Substitutions in an antibody Fv against a HicB-like antitoxin

An arginine on a helix of the target, met by both antibody chains at once, marks this site on a Lactobacillus protein containing a HicB-like antitoxin domain. All structures and binding effects described here come from computational prediction, and none has been measured in a laboratory.

Target sequence: MKKDLTYYMNLNYPTEFQKIVENDGETYYRVTIPKLPGLIAYGDTIDEGLVELEEAKKAWFSSCIRRNVKIPEPVQ

Starting Fv: VH: QVQLVQSGAEVKKPGASVKVSCKASGYIFADYFYHWVRQAPGQGLEWMGYIFPYNGDTKYNEKFKGKATMTSDTSASTAYMELSSLRSDDTAVYYCARSTFGFGELDYWGQGTTVTVSS VL: DIVMTQSPSTLSASVGDRVTITCKASQSIDKFVAWYQQKPGKAPKLLISDDLKQASGVPSRFSGSGSGTEFTLTISSLQPDDFATYFCQQTYNEVLTFGQGTKLEIK

Predicted complex (target, then binder):
């Protein structure tokens, strides 16, 4: 059975959050999925970062599917 | 602003080694892939490999396995490439460049490091 | 490895001309090609990103087209600053490969 975008979007990937403080005191959040290299999102809050992460995931998975690149899956 | 600054030109004798650096600024270093591309005099561009500092992953062009070693130091925001057992046909300009993924385009490039190997 | 073959190797043209440079891939790569401009003594500069998107800050006279195995970089009206060497690159997989380059010279 071929795994499609919907399949990967429904997987539960461990997610990392990092607060970034710039030299001018500006703060924001960096949100990453270690299993998915290059998938990075940002937000002024954790919740905004998570929303941006969902959009980044769609682009990331779609790009890999179009290239027929293996997508790492989380450990169940 | 995004910037990649490479170490200066090197002149080496055959059999020596050289380590070229590529210092990143203006963004989060570990979020990107760092590629090394060589250009021999009057020739085209040849991809050598990449390193992804986030997890230390590397991928090498088969031609350069055993010849090139790619490393990084996230605390210094710097990627490195070491060339061993230099030969005269290793004479080239060596570029570092970044990408968002291991595939994809190289959106920012360093200024290049000339390595000259002569007797 | 995916071989990228550019033509022509050298192209002579005048300011104001429309020019095209062709790049052929050894297998189908969808629209996953990038184009670079390189001037003597300088690093390559990205012109067209993968999926045929124009890179930020690049003049509108530069455009990419094609799909599958054949791709074209078009410069609609040459400017003096455009005389350089141009490279295509497949962005399809993690073993990056470039075309051999096309030198665009003043006629």
């Amino acid at each position: 059975m071929k795994k499609d975008l919907t399949y990967y979007m429904n997987l539960n990937y461990p997610t990392e959050f990092q607060k970034i403080v710039e030299n001018d005191g500006e703060t924001y959040y960096r949100v990453t999925i270690p299993k998915l290299p290059g998938l990075i999102a940002y937000g002024d809050t954790i919740d905004e970062g998570l929303v941006e992460l969902e959009e980044a995931k769609k682009a990331w998975f779609s790009s890999c599917i179009r290239r027929n690149v293996k997508i790492p899956e989380p450990v169940q | 602003q995004v910037q990649l600054v490479q170490s200066g030109a090197e002149v080496k004798k055959p059999g020596a080694s050289v380590k070229v650096s590529c210092k990143a600024s203006g963004y989060i270093f570990a979020d990107y892939f760092y590629h090394w591309v060589r250009q021999a005099p009057g020739q085209g561009l040849e991809w050598m490999g990449y390193i992804f500092p986030y997890n230390g992953d590397t991928k090498y062009n088969e031609k350069f396995k055993g010849k090139a070693t790619m490393t990084s130091d996230t605390s210094a925001s710097t990627a490195y490439m070491e060339l061993s057992s230099l030969r005269s046909d290793d004479t080239a300009v060596y570029y570092c460049a970044r990408s968002t993924f291991g595939f994809g385009e190289l959106d920012y490039w360093g200024q290049g490091t000339t390595v000259t190997v002569s007797s | 490895d995916i071989v990228m073959t550019q033509s022509p190797s050298t192209l002579s043209a005048s300011v104001g001309d429309r020019v095209t440079i062709t790049c052929k891939a050894s297998q189908s790569i969808d629209k996953f090609v990038a184009w670079y401009q390189q001037k003597p003594g300088k690093a390559p500069k990205l012109l067209i990103s993968d999926d045929l998107k124009q890179a930020s800050g690049v003049p509108s006279r530069f455009s990419g087209s094609g799909s599958g195995t054949e791709f074209t970089l078009t410069i609609s009206s040459l400017q003096p600053d455009d005389f350089a060497t141009y490279f295509c690159q497949q962005t399809y997989n993690e073993v990056l490969t470039f075309g051999q380059g096309t030198k665009l010279e003043i006629k």

Numbering is sequential along each chain, with no antibody scheme applied. The arginine is target Arg67, and it and its neighbour Arg66 face acidic and aromatic light-chain residues. The heavy chain covers the target's helical Trp60 and Cys64, a loop carrying Pro37 and Gly38, and strands carrying Arg30, Ile40 and Tyr42. Each step is compared with the template, meaning the best design so far.

Step 1. Problem: Is heavy-chain F101W deleterious to binding of the target? Solution: No; it is predicted to be advantageous. Phe101 in CDR-H3 rests against target Gly38 and Trp60. Tryptophan keeps both contacts, reaches target Ser63 and hydrogen bonds to the Gly38 backbone. Its broader ring and NH donor, which phenylalanine lacks, probably suit this spot between loop and helix. The variant becomes the template.

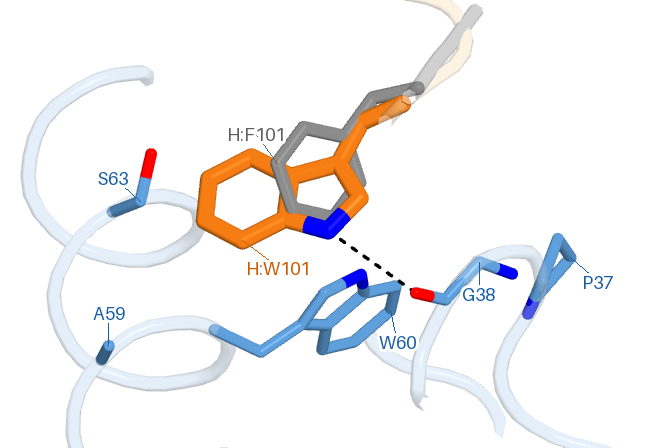
Heavy-chain F101W, with the old side chain gray, the new one orange, and target residues including Gly38, Trp60 and Ser63 blue. In every panel, a dashed line is a polar contact in that particular model; a bond that most other predictions lack is treated as absent in the text.

Step 2. Problem: Is heavy-chain D31I predicted to strengthen or weaken binding? Solution: It is predicted to weaken it greatly. Asp31 in CDR-H1 forms a salt bridge with target Arg30, hydrogen bonds to Tyr42 and lies against Ile40. Isoleucine can make neither polar interaction, a likely cause, although the variant cannot be placed reliably on the target. The template keeps Asp31.

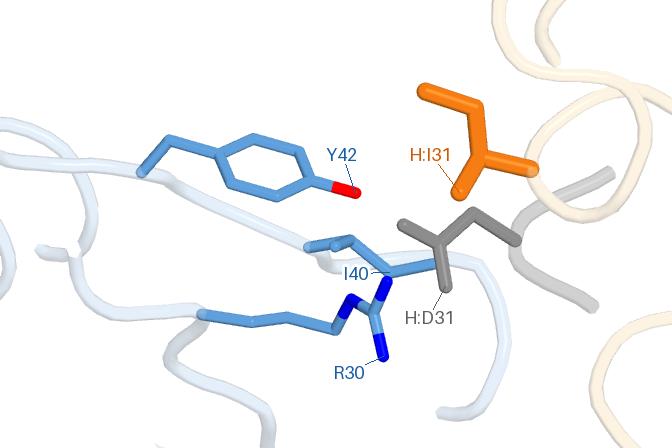
Heavy-chain D31I beside target Arg30, Ile40 and Tyr42.

Step 3. Problem: Does light-chain D30Y give tighter, looser or the same binding? Solution: Much looser, by prediction. Asp30 in CDR-L1 pairs with the positive charge of target Arg66, and neutral tyrosine cannot replace that salt bridge. No dependable binding position emerges, so this explanation is an inference from the old contact. Asp30 stays.

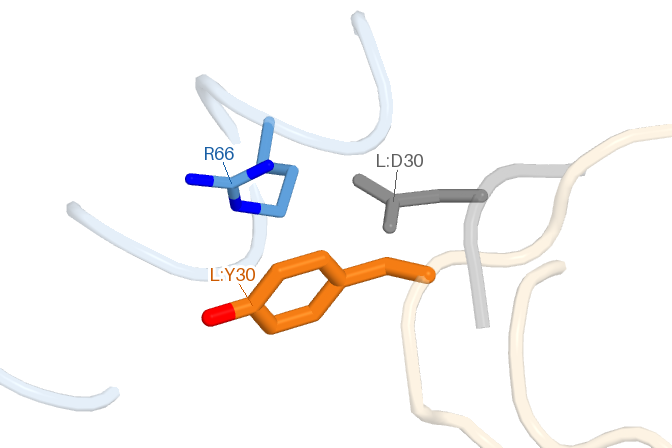
Light-chain D30Y beside target Arg66.

Step 4. Problem: Is the heavy-chain W101V variant predicted to be the better binder here? Solution: No, it is predicted to be worse. Tryptophan spans target Gly38, Trp60 and Ser63, whereas valine only grazes Trp60 and makes no hydrogen bond to Gly38. The short, branched side chain seems unable to cover this surface, and Trp101 is retained.

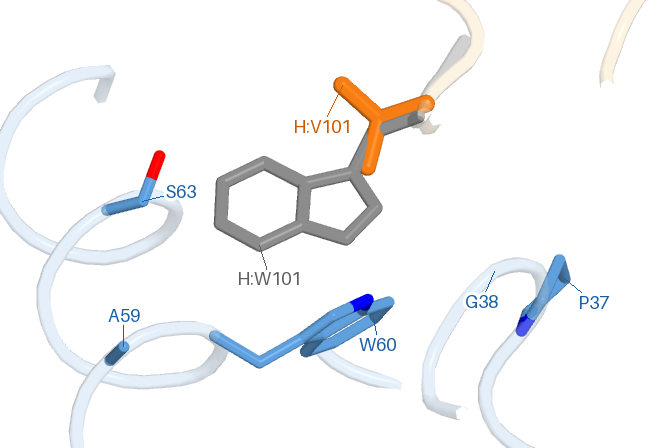
Heavy-chain W101V with target Gly38, Trp60 and Ser63.

Step 5. Problem: Is light-chain F32D deleterious to binding? Solution: Yes, it is predicted to be severely deleterious. Phe32 in CDR-L1 lies against target Arg66 and Arg67, while the aspartate variant yields no trustworthy complex. Arginine offers a flat head and a hydrocarbon stem as well as charge, so a ring may serve better here than another acid. The template is unchanged.

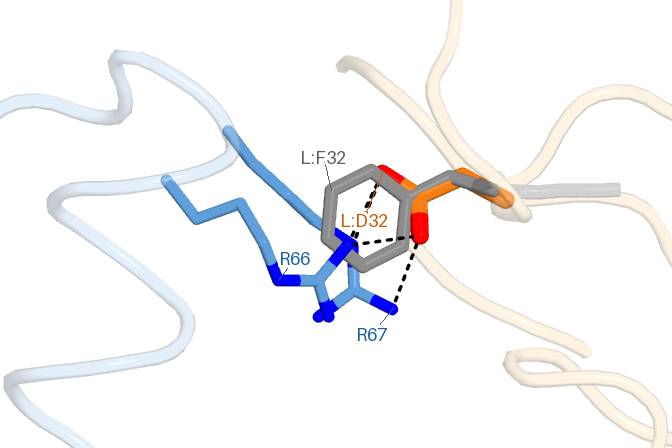
Light-chain F32D with target Arg66 and Arg67.

Step 6. Problem: Is light-chain D30W predicted to strengthen or weaken binding? Solution: It is predicted to weaken it sharply. The acid that pairs with target Arg66 is gone, and the Fv's placement is again uncertain. As with tyrosine, aromatic surface apparently cannot make up for the charge, so Asp30 remains.

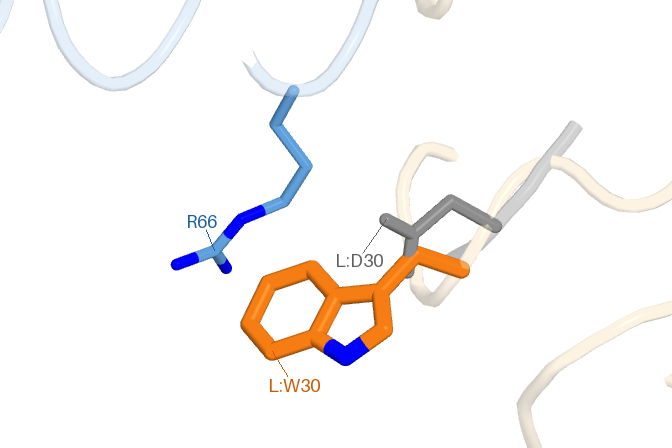
Light-chain D30W next to target Arg66.

Step 7. Problem: What is the verdict on heavy-chain D31S: tighter, looser or the same? Solution: Predicted binding is far looser. Serine is small and polar but has no charge to offer target Arg30. The modelled complex is too uncertain to show whether the contacts with target Ile40 and Tyr42 survive. The substitution is dropped.

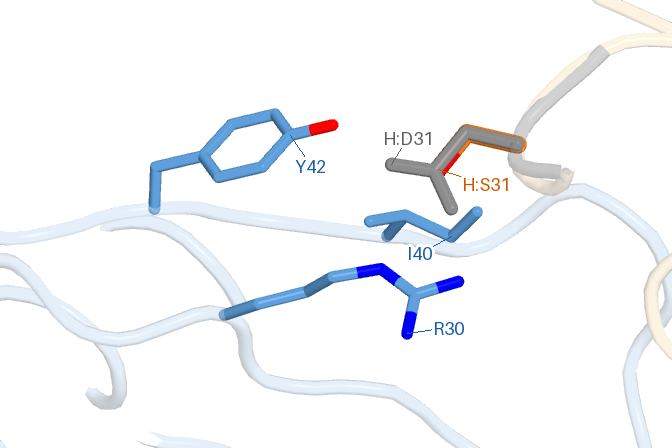
Heavy-chain D31S, overlaid on the template's pose, with target Arg30, Ile40 and Tyr42.

Step 8. Problem: Is the heavy-chain F33M variant predicted to be the better binder? Solution: No, it is predicted to be comparable. Phe33 in CDR-H1 touches target Pro37, while methionine finds no lasting partner. Heavy-chain Trp101 also loses its packing and hydrogen bond with target Gly38. The contacts do not explain why these losses cost so little. The template keeps Phe33.

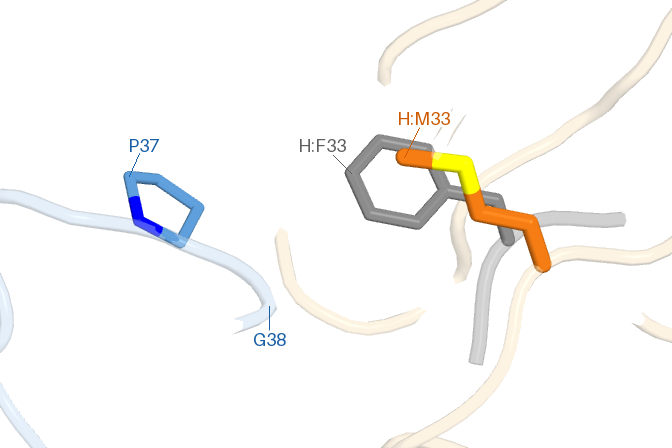
Heavy-chain F33M near target Pro37 and Gly38.

Step 9. Problem: Are heavy-chain T100V, light-chain D51E and light-chain L96Y together deleterious? Solution: No; the combination is predicted to be advantageous. In CDR-H3, Val100 only brushes target Gly38, as threonine does. In CDR-L2, Glu51 keeps the salt bridge to target Arg66 with a longer side chain, and in CDR-L3 neither Leu96 nor Tyr96 holds a target contact. Heavy-chain Ile28 and Asp31 lose their packing against target Arg30. The contacts leave the gain unexplained, and no single substitution can take the credit. All three enter the template.

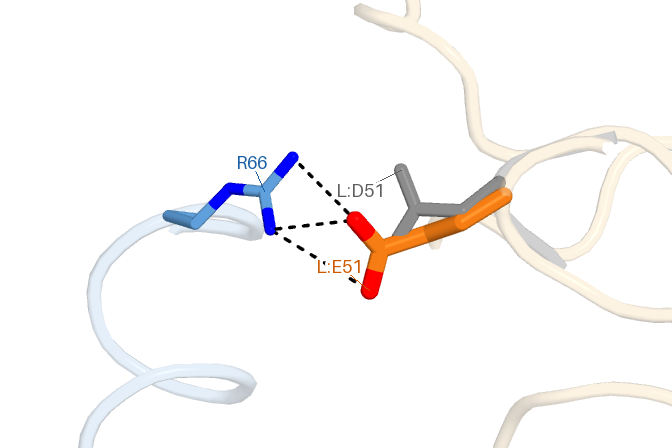
Light-chain D51E beside target Arg66.

Step 10. Problem: Is heavy-chain F103Y predicted to strengthen or weaken binding? Solution: It is predicted to weaken it. Phe103 in CDR-H3 nestles among target Ser63, Cys64, Arg67 and Val69. Tyrosine trades the Ser63 packing for a hydrogen bond and keeps the rest. Elsewhere, heavy-chain Tyr54 gains a hydrogen bond to target Glu16, and heavy-chain Trp101 gains contact with Ser63. These gains do not account for the result; perhaps burying the hydroxyl costs more than they return. Phe103 stays.

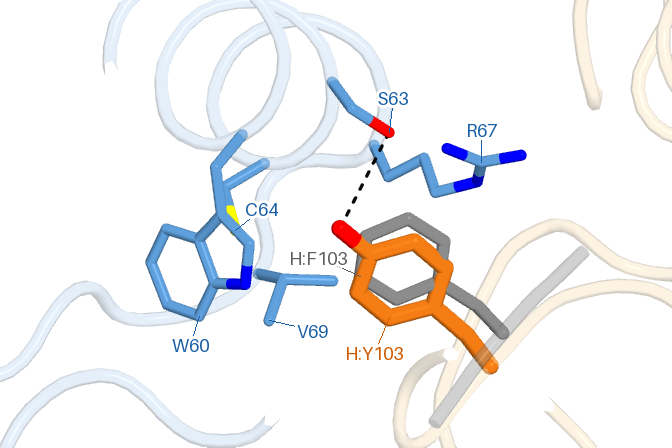
Heavy-chain F103Y among target Ser63, Cys64, Arg67 and Val69.

Step 11. Problem: Does heavy-chain I28F give tighter, looser or the same binding? Solution: About the same, as computed. Ile28 in CDR-H1 touches target Tyr42, and phenylalanine adds target Ile20, Tyr28 and Arg30. Wider contact here apparently brings little net benefit, and the template retains Ile28.

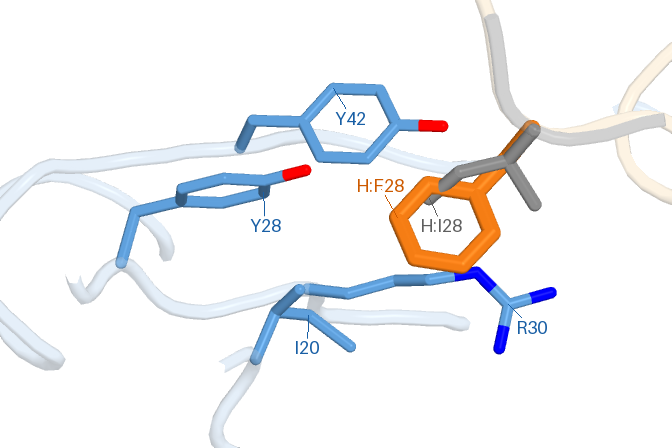
Heavy-chain I28F with target Ile20, Tyr28, Arg30 and Tyr42.

Step 12. Problem: Is a variant with heavy-chain F103L, light-chain D30L and light-chain E51D predicted to be the better binder? Solution: No, it is predicted to be far worse. Leu103 gives up the ring's packing and merely skims target Ser63, and both light-chain positions lose their salt bridges to target Arg66. The Fv shifts, rearranging other contacts: heavy-chain Trp101, for example, leaves target Gly38 and meets Ala56. Lost packing and charge pairing may both contribute, but their shares cannot be separated. None of the three is kept.

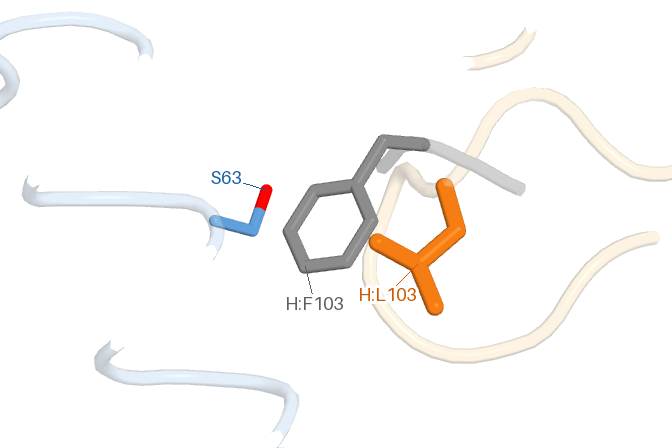
Heavy-chain F103L near target Ser63, with the old binder overlaid on the new pose.

Step 13. Problem: Is light-chain T91G deleterious to binding? Solution: No; the prediction is that it helps. This CDR-L3 position hydrogen bonds to target Arg67 through its own backbone, so glycine preserves the bond. Heavy-chain Phe103 now reaches target Trp60, and light-chain Tyr92 gains a hydrogen bond to the backbone of target Arg66. Removing the branched side chain may let neighbouring residues settle closer to the helix. Gly91 joins the template.

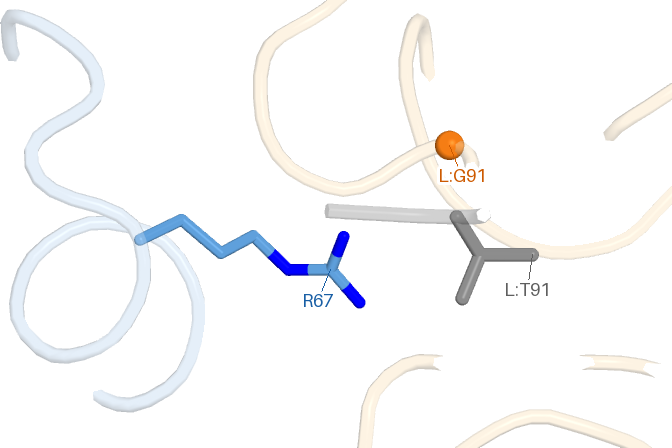
Light-chain T91G beside target Arg67.

Step 14. Problem: Is heavy-chain Y54W predicted to strengthen or weaken binding? Solution: It is predicted to weaken it. Tyr54 in CDR-H2 hydrogen bonds to target Thr32 and lies against Thr32, Pro34 and Ile40. Tryptophan loses the bond and the Ile40 contact, and picks up target Pro37 as heavy-chain Phe33 lets go of it. The smaller ring with its hydroxyl seems the better fit, and Tyr54 remains.

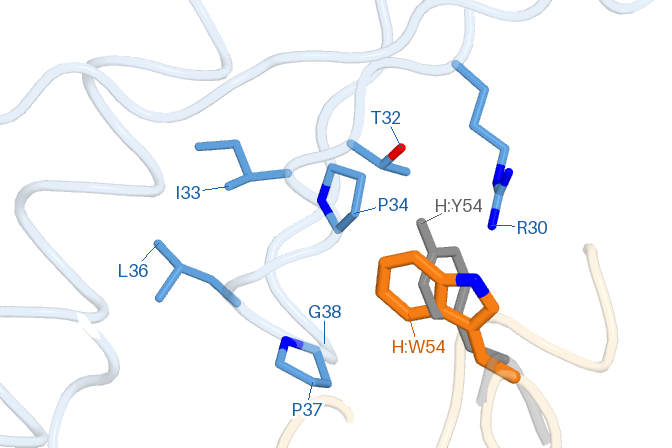
Heavy-chain Y54W with target Thr32, Pro34 and Pro37.

Step 15. Problem: On the present template, does heavy-chain D31S give tighter, looser or the same binding? Solution: Much looser again, by prediction. Serine keeps the hydrogen bond to target Tyr42 but loses the Arg30 salt bridge and the Ile40 contact. Heavy-chain Phe33 and Phe52 gain packing, while heavy-chain Tyr54 leaves target Pro34 and heavy-chain Trp101 loses its bond to target Gly38. Taken with steps 2 and 7, this suggests that the negative charge matters most. Asp31 stays.

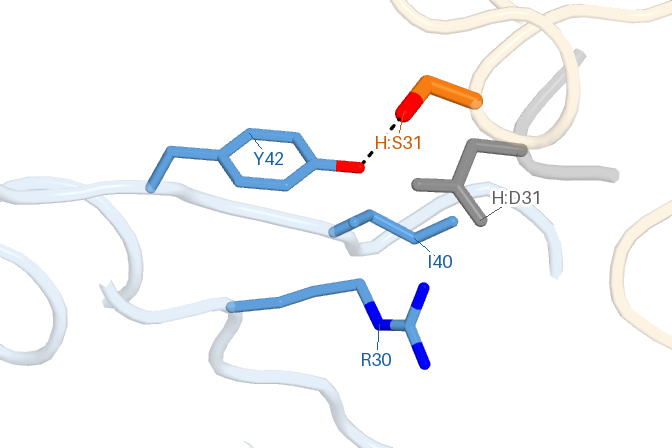
Heavy-chain D31S beside target Arg30, Ile40 and Tyr42.

Step 16. Problem: Is the heavy-chain W101Y variant predicted to be the better binder? Solution: No, it is predicted to be much worse. Tyrosine still touches target Gly38 and Trp60 but loses Ala59 and the hydrogen bond to the Gly38 backbone. Since that bond also disappears in step 8 at little cost, tryptophan's overall shape probably matters too. The template keeps Trp101.

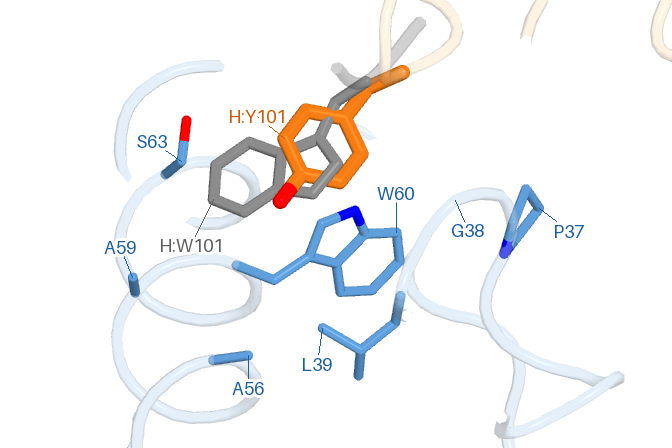
Heavy-chain W101Y with target Gly38, Ala59 and Trp60.

The best design overall is the template from step 13, carrying heavy-chain T100V and F101W with light-chain D51E, T91G and L96Y. It is predicted to bind far better than the starting Fv, and its interface is modelled with confidence.

Final Fv: VH: QVQLVQSGAEVKKPGASVKVSCKASGYIFADYFYHWVRQAPGQGLEWMGYIFPYNGDTKYNEKFKGKATMTSDTSASTAYMELSSLRSDDTAVYYCARSVWGFGELDYWGQGTTVTVSS VL: DIVMTQSPSTLSASVGDRVTITCKASQSIDKFVAWYQQKPGKAPKLLISDELKQASGVPSRFSGSGSGTEFTLTISSLQPDDFATYFCQQGYNEVYTFGQGTKLEIK

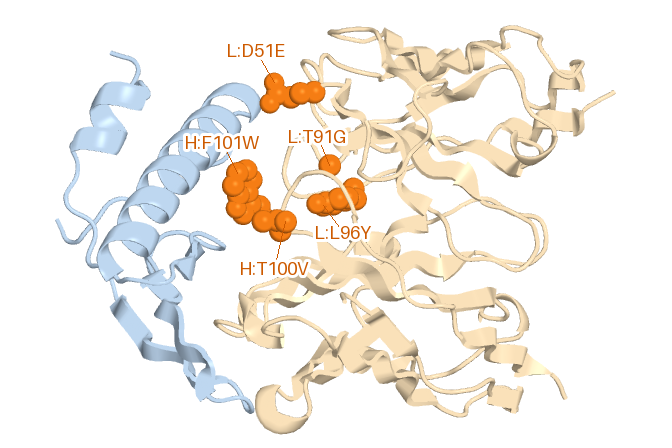
The whole final complex, with the target pale blue, the binder pale orange and the side chains that differ from the start as orange spheres.

Against this target, the predictions favor acids that pair with its arginines. Heavy-chain Asp31 meets target Arg30, light-chain Asp30 and Glu51 meet target Arg66, and light-chain Asp50, which no step varies, meets target Arg67.

They also favor particular rings. The heavy chain does best with Trp101 between target Gly38 and Trp60, Phe103 against the target helix, and Tyr54 at target Thr32, while light-chain Phe32 covers target Arg66 and Arg67. At light-chain position 91, where the backbone makes the contact, glycine is preferred to threonine. Heavy-chain positions 28 and 33 each tolerate the one hydrophobic replacement tried.

The predictions argue against neutral residues at heavy-chain 31 or light-chain 30, an acid at light-chain 32, and smaller side chains at heavy-chain 101. Even exchanging one ring for another, as with tyrosine at heavy-chain 103 or tryptophan at heavy-chain 54, is expected to weaken binding.